# Substitutions in a minibinder against a YokE-like PH domain-containing protein

The target is a YokE-like PH domain-containing protein from Kurthia zopfii.

Target sequence: MLVDDRVGQILLPDEKVIDELRGELRLPTSTIEQCNGRLVATNQRLIFLCEVREKPRQDTFPYKSIERIVIRNNFKNEPRVLFEADDEIQMLQNIIDEQNVEPFIKNVQKYL

Starting binder sequence: QSFDYSFDFKEEGENRYTLIIIDEDGTTYTINITLPEESVDKLKQLIDEAIYGDKDPIDKFNTVVDIFDHAEENGDYTIEKHNQ

Computed backbone of the complex, before any changes:
């Protein structure tokens, strides 16, 4: 279940990990810092974990703030996961083990 | 609130191109792209899709990232952000 200690250290009471994808979180208007990491789905939220300049970083997306989550392909037919959270579009790309994308989306959509 | 983009595209000559993106809030992004001739047709295809394709903000965002990826892979680009 947990690949590193950080996930276990940040879970709330009664929070458990459901699924995870590895990839790069990207914003369309920022080229400064793109972060390879882990998009972790729990029973309460999505958590993106990475390191920027050797410092840990996390972004949290409670399911209440997520309007939708979908799969799209880039022009090379590689999958991207996109979701709308608080009127911002988030994208996970360059996904490791692409076969995990559809089950991940299915698991997350149960909580939306 | 809507994630809608307006696009303007200009050929500057000498394998240089300018893409202007204006989001719903009026923030303007100027993207300066340099590409070899063999990569320009794909750029124009992606820009055409962004302008005339699906109006869903997620699909527009996906296409914008493709434009940046194509430019980065085959040439270079810079982005300037201008707030109103």
């Amino acid at each position: 279940m947990l690949v590193d200690d950080r996930v276990g250290q940040i879970l709330l009471p009664d929070e458990k990990v459901i699924d995870e994808l590895r990839g790069e979180l990207r914003l369309p208007t920022s080229t400064i810092e793109q972060c390879n990491g882990r998009l972790v789905a729990t029973n309460q939220r999505l958590i993106f974990l990475c390191e920027v300049r050797e410092k840990p970083r996390q972004d949290t997306f409670p399911y209440k703030s997520i309007e939708r989550i979908v799969i799209r392909n880039n022009f090379k037919n590689e999958p991207r996961v996109l979701f709308e959270a608080d009127d911002e579009i988030q994208m996970l790309q360059n996904i490791i083990d692409e076969q995990n994308v559809e089950p991940f989306i299915k698991n997350v959509q149960k909580y939306l | 609130q809507s994630f809608d983009y307006s696009f303007d595209f200009k050929e500057e000559g000498e394998n240089r191109y300018t893409l202007i993106i204006i989001d719903e809030d009026g923030t303007t992004y100027t993207i300066n792209i340099t590409l070899p001739e063999e990569s320009v047709d794909k750029l124009k295809q992606l820009i055409d899709e962004a302008i005339y394709g699906d109006k869903d903000p997620i699909d527009k965002f996906n296409t914008v990232v493709d434009i940046f990826d194509h430019a980065e892979e085959n040439g270079d680009y810079t982005i300037e952000k201008h707030n109103q």

Every structure and effect described here is a prediction, and none comes from a binding experiment.

1. What happens when the starting binder receives N62D, V65Q, D66M and E73D? The set is predicted to be strongly deleterious, so the start remains the parent sequence. All four sit on helix 2, where N62 hydrogen-bonds to target N73 and R80, V65 rests against target R80 and M91, and D66 and E73 form salt bridges with target R80 and K76, respectively. The variant cannot be placed reliably, perhaps because three partners of that arginine change together.

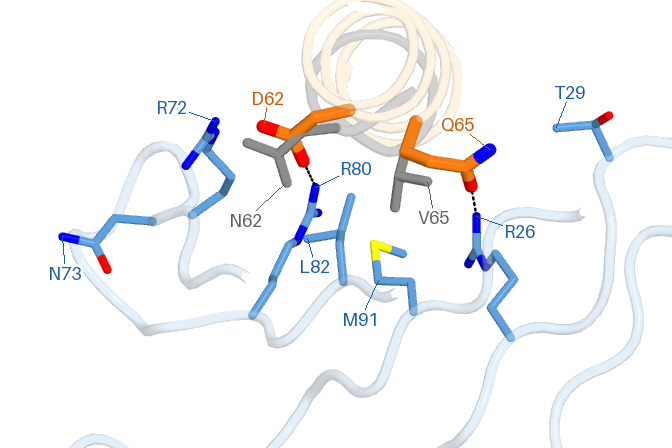
N62D and V65Q near target N73, R80 and M91, with old side chains gray, new ones orange and target residues blue. Each close-up shows one of several predicted models, with close polar atoms joined by dashes; the discussion ignores those that don't recur across predictions.

2. How do Q1R and D59I affect the binder? Their predicted effect is neutral, and neither is kept. In the terminal loop, R1 only grazes target D87, which Q1 lies against. On helix 2, I59 still touches target R72 but cannot form the aspartate's salt bridge, suggesting that this charge pair is dispensable.

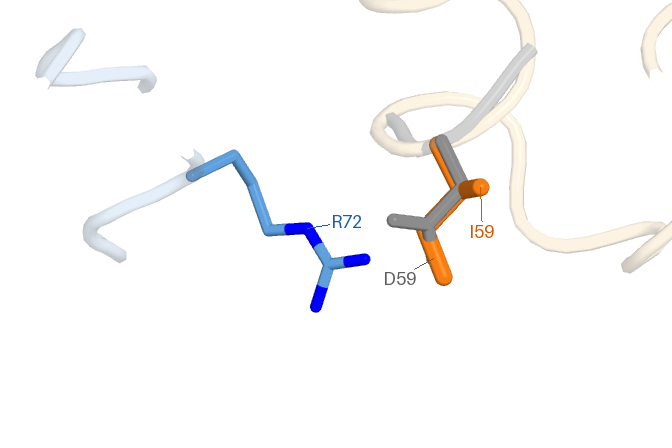
D59I beside target R72.

3. What follows from Y5S, D56Y, D59E and E73Q? A strongly deleterious effect is predicted, and the parent sequence stands. Loop residue Y5 has no stable target contact, while loop residue D56 and helical D59 and E73 pair with target R68, R72 and K76. No dependable complex emerges, possibly because two of those three acids lose their charge opposite a basic surface.

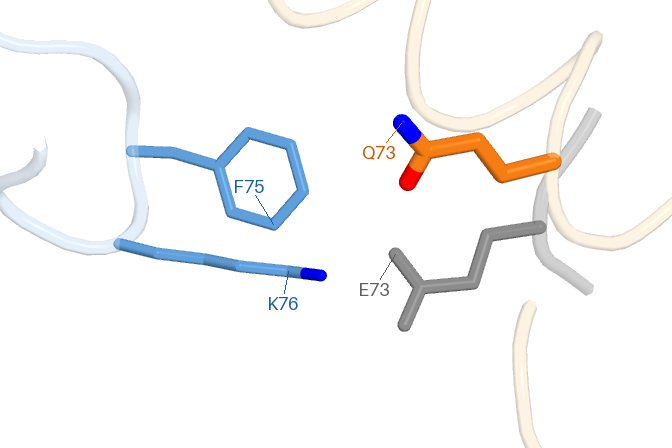
E73Q near target F75 and K76, with the variant laid onto the parent's pose.

4. How does the binder fare with Q1S, F3Y, H70F and E73D? This trial is predicted to be beneficial and supplies the new parent sequence. S1 gains a hydrogen bond to the backbone of target D87, although Y3 loses the phenylalanine's contacts with target E84 and D87 through I89. On helix 2, D73 preserves the salt bridge to target K76. F70 meets target F75 as histidine does, while binder K42 loses touch with that ring. The new hydrogen bond or the more hydrophobic ring pairing could explain the gain, but neither is tested alone.

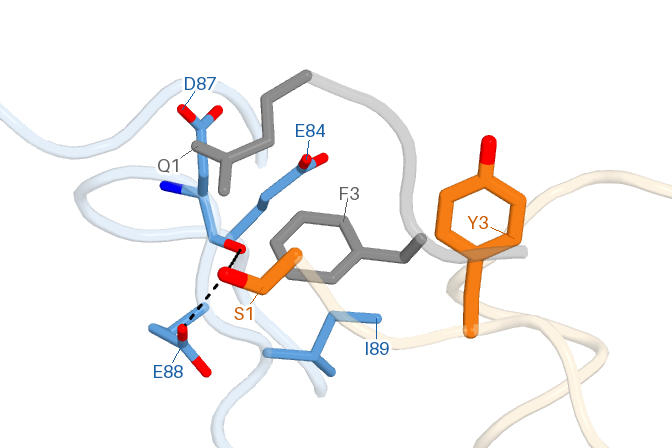
F3Y and Q1S beside target E84, D87, E88 and I89.

5. What do I58T and N62Q do on helix 2? They are predicted to be strongly deleterious and are dropped. I58 spans target R68, V70, R72, L82 and I89, whereas the smaller, polar threonine reaches only L82. Q62 retains hydrogen bonds to target N73 and R80, but the one from its own backbone to R80 disappears. Poorer hydrophobic coverage and altered bonding geometry may both contribute.

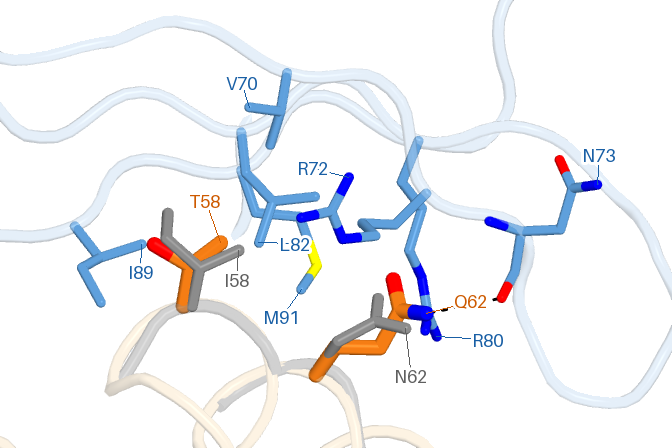
N62Q and I58T among target V70, N73, R80, L82 and I89.

6. What is the effect of N62R with D66E? The prediction is strongly deleterious, leaving the parent sequence unchanged. R62 gives up the asparagine's hydrogen bonds and brings positive charge close to target R72, which probably repels it. E66 still contacts target N74 and F75 but loses the salt bridge to target R80, and binder V65 also loses contact with R80.

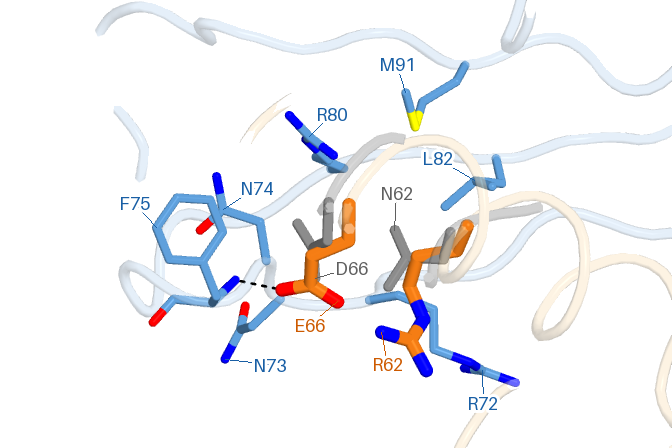
N62R and D66E near target R72, N74, F75 and R80.

7. And if D66E accompanies F61W? This pair is also predicted to be strongly deleterious and is discarded. On helix 2, W61 keeps the phenylalanine's contacts with target I89 and M91 and adds target P28. E66 retains the aspartate's interactions, while binder N62 stops touching target R72. These modest changes do not explain so large a penalty, though the bigger side chains may fit poorly.

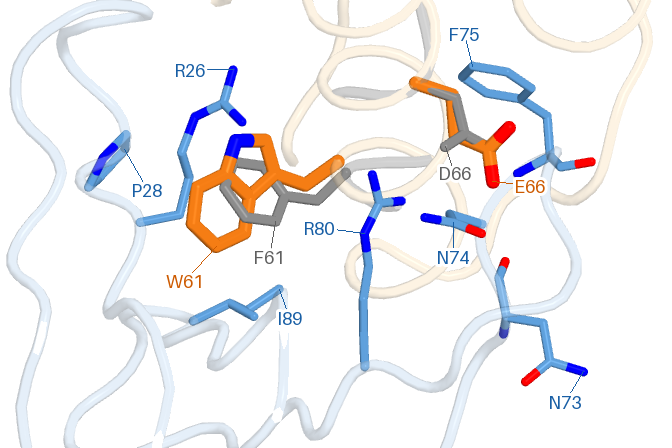
F61W and D66E with target P28, F75, R80 and I89.

8. Where do L46M, D56E, I58D and D59N lead? Together they are predicted to be strongly deleterious, so none is retained. In the parent sequence, L46 on helix 1 only brushes target F75, D56 and D59 pair with target R68 and R72, and I58 covers target V70, L82 and I89. The variant has no trustworthy binding mode. Burying aspartate against that hydrophobic patch is a plausible cause, although it is not isolated.

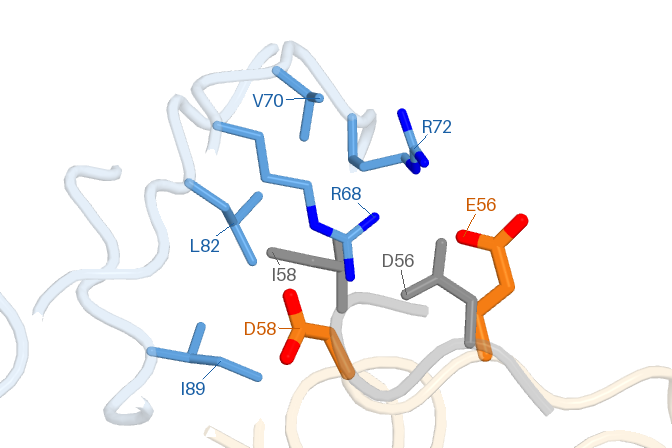
I58D and D56E near target R68, V70, L82 and I89, with the variant superimposed on the parent's pose.

9. What comes of F61Y and I79L? The substitutions are predicted to be beneficial, and both enter the parent sequence. Y61 preserves the aromatic packing against target I89 and M91. On strand 4, L79 reaches target I32, whereas isoleucine has no lasting target contact. Leucine's different branching may extend the hydrophobic interface, though the tyrosine could also contribute.

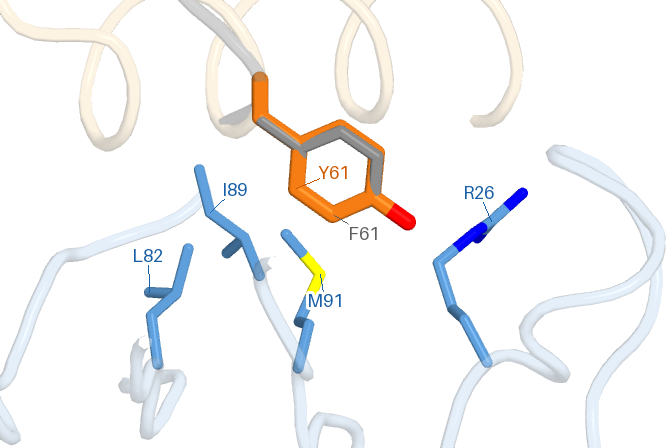
F61Y among target R26, L82, I89 and M91.

10. How do I47V, K55E, P57E and V65I compare with this parent sequence? They are predicted to be deleterious and are left behind. Positions 47 and 55 make no stable target contact before or after, and I65 touches target R26, R80 and M91 just as valine does. On helix 2, replacing the lightly engaged P57 puts an acid near target E84, where repulsion is plausible. Binder Y3, which in the parent sequence now lies against target I89 and hydrogen-bonds to its backbone, loses both interactions.

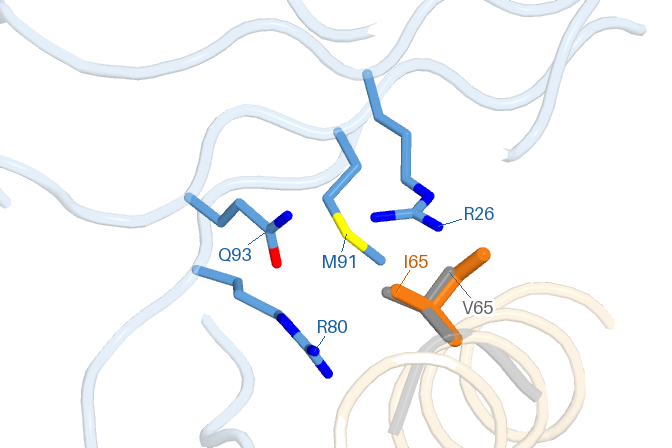
V65I beside target R26, R80, M91 and Q93.

11. What results from N62A, V65I, D66N and D73E? A strongly deleterious outcome is predicted, and the parent sequence is kept. A62 loses the hydrogen bonds to target N73 and R80, I65 no longer touches R80, and N66 offers it a hydrogen bond in place of a salt bridge. E73 keeps its pairing with target K76 and adds packing against target F75, apparently too little to offset the looser hold on the arginine.

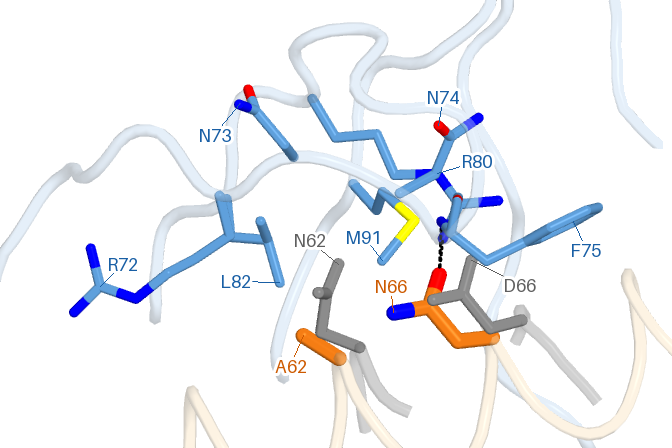
D66N and N62A near target N73, N74, F75 and R80.

12. How does the binder respond to Y3F, D69E, F70L and L79I? The combination is predicted to be deleterious and is not adopted. F3 touches target D87 through I89 but lacks the backbone hydrogen bond. On helix 2, D69 bridges target R26 and R80, while E69 holds only R80. L70 still meets target F75, but I79 loses target I32. Any of these losses could matter.

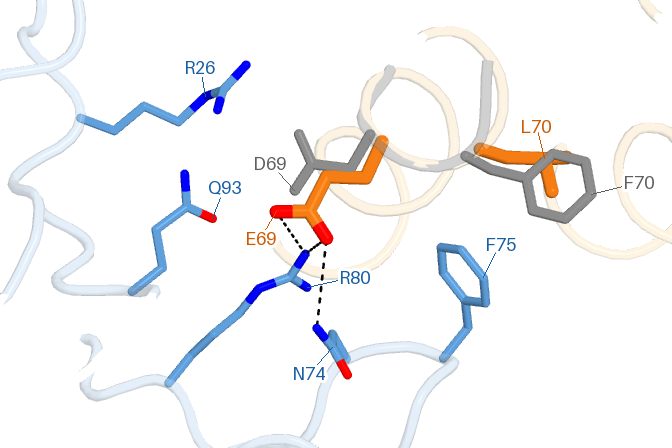
D69E and F70L with target R26, F75 and R80.

13. What about I33V, N62A, T63S and V65I? These are predicted to be deleterious, so the parent sequence carries on. Positions 33 and 63 have no persistent target contacts in either form. A62 again loses its hydrogen bonds, and binder I65 and D69 both let go of target R80. The penalty is milder than in trial 11, which shares N62A and V65I, hinting that D66N or D73E adds a cost there.

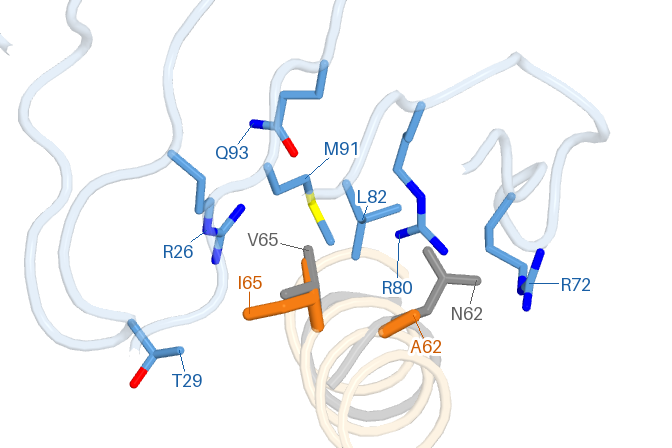
V65I and N62A among target R26, R72, R80 and M91.

14. What changes with N62Q, F68Y, L79V and K81F? The trial is predicted to be strongly deleterious, and nothing carries forward. Q62 again lacks the hydrogen bond from its backbone to target R80. On helix 2, Y68 gives up the phenylalanine's packing against target T31 and I32. On strand 4, the shorter V79 also loses I32, and F81 lacks the lysine's glancing contact with target T29 and S30. Releasing this target loop probably contributes.

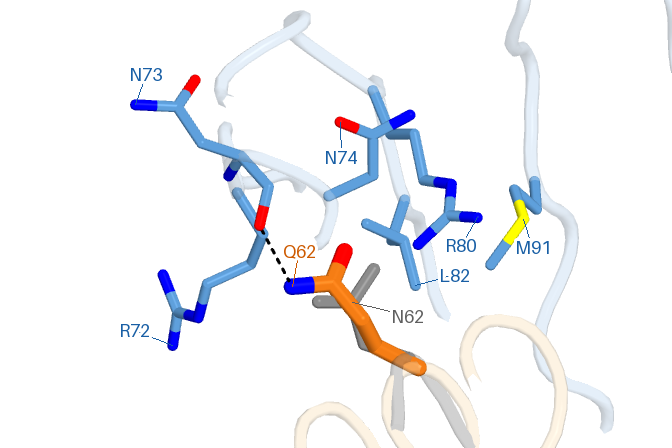
N62Q beside target R72, N73 and R80.

15. What do T63S and K81E bring? They are predicted to be strongly deleterious, and the parent sequence stays. The variant finds no reliable placement, although T63 has no stable target contact and K81 only skims target T29 and S30. The contacts do not explain this. T63S also appears in the milder trial 13, which casts some suspicion on the charge reversal.

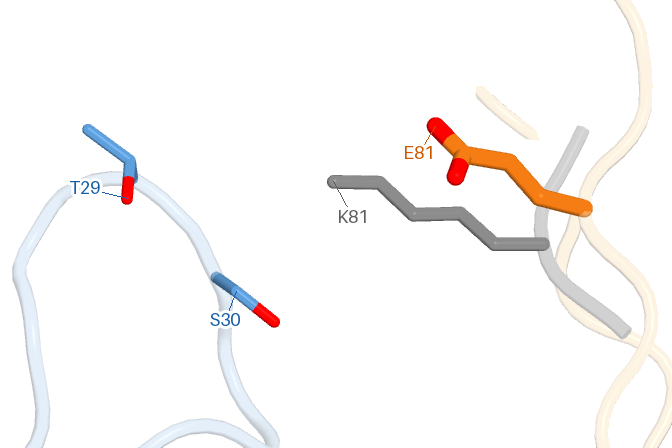
K81E near target T29 and S30, with the variant overlaid on the parent's pose.

16. How do S1K, I58N, N62D and D69K fare? The set is predicted to be strongly deleterious and is rejected. S1 hardly meets target D87, but I58 covers the hydrophobic patch, N62 supplies several hydrogen bonds, and D69 pairs with target R26 and R80. The variant's binding mode is uncertain. Lost packing, altered hydrogen bonding and a lysine facing two arginines are all plausible causes.

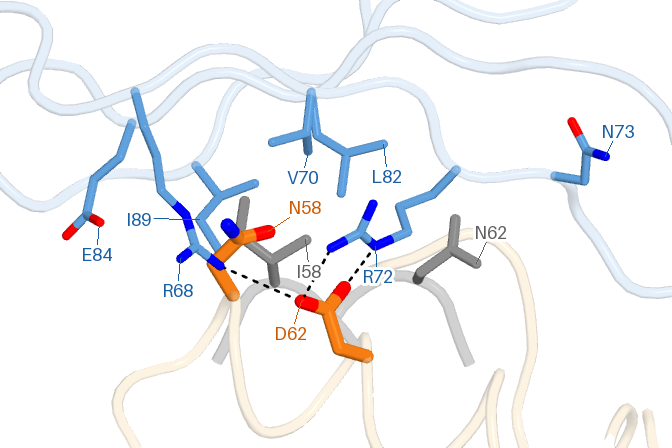
I58N and N62D among target V70, R72, N73, L82 and I89.

The best design comes from trial 9 and is predicted to be far better than the start. It carries Q1S, F3Y, F61Y, H70F, E73D and I79L.

Final binder sequence: SSYDYSFDFKEEGENRYTLIIIDEDGTTYTINITLPEESVDKLKQLIDEAIYGDKDPIDKYNTVVDIFDFAEDNGDYTLEKHNQ

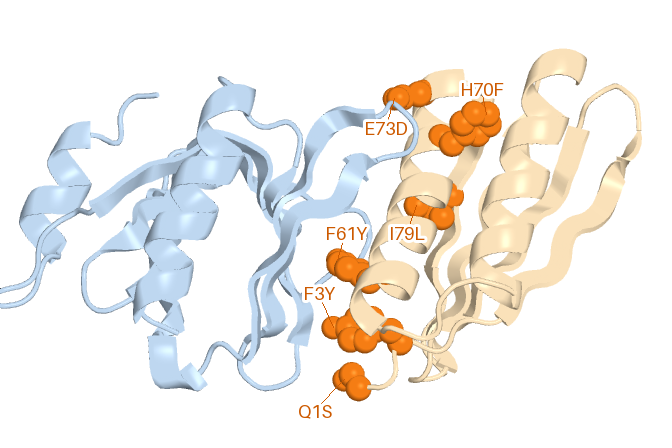
The final complex, with the target pale blue, the binder pale orange and side chains that differ from the start as orange spheres.

The predictions favor an interface carried by binder helix 2. Its hydrophobic side chains include I58 against target V70, L82 and I89, Y61 and V65 against target M91, and F70 against target F75. Asparagine is favored at 62 for hydrogen bonds to target N73 and R80. Short acids suit the basic surface: D66 and D69 engage target R80, D69 also reaches target R26, and D56 and D73 pair with target R68 and K76. The acid at 59 appears more negotiable. Alongside these, binder F68 and L79 cover target I32, and Y3 meets target I89.

The predictions disfavor polar residues at 58, replacing N62, lengthening or neutralizing the acids around target R80, and placing like charges near target R72 or E84. Because every trial combines substitutions, these preferences for individual positions remain inferences.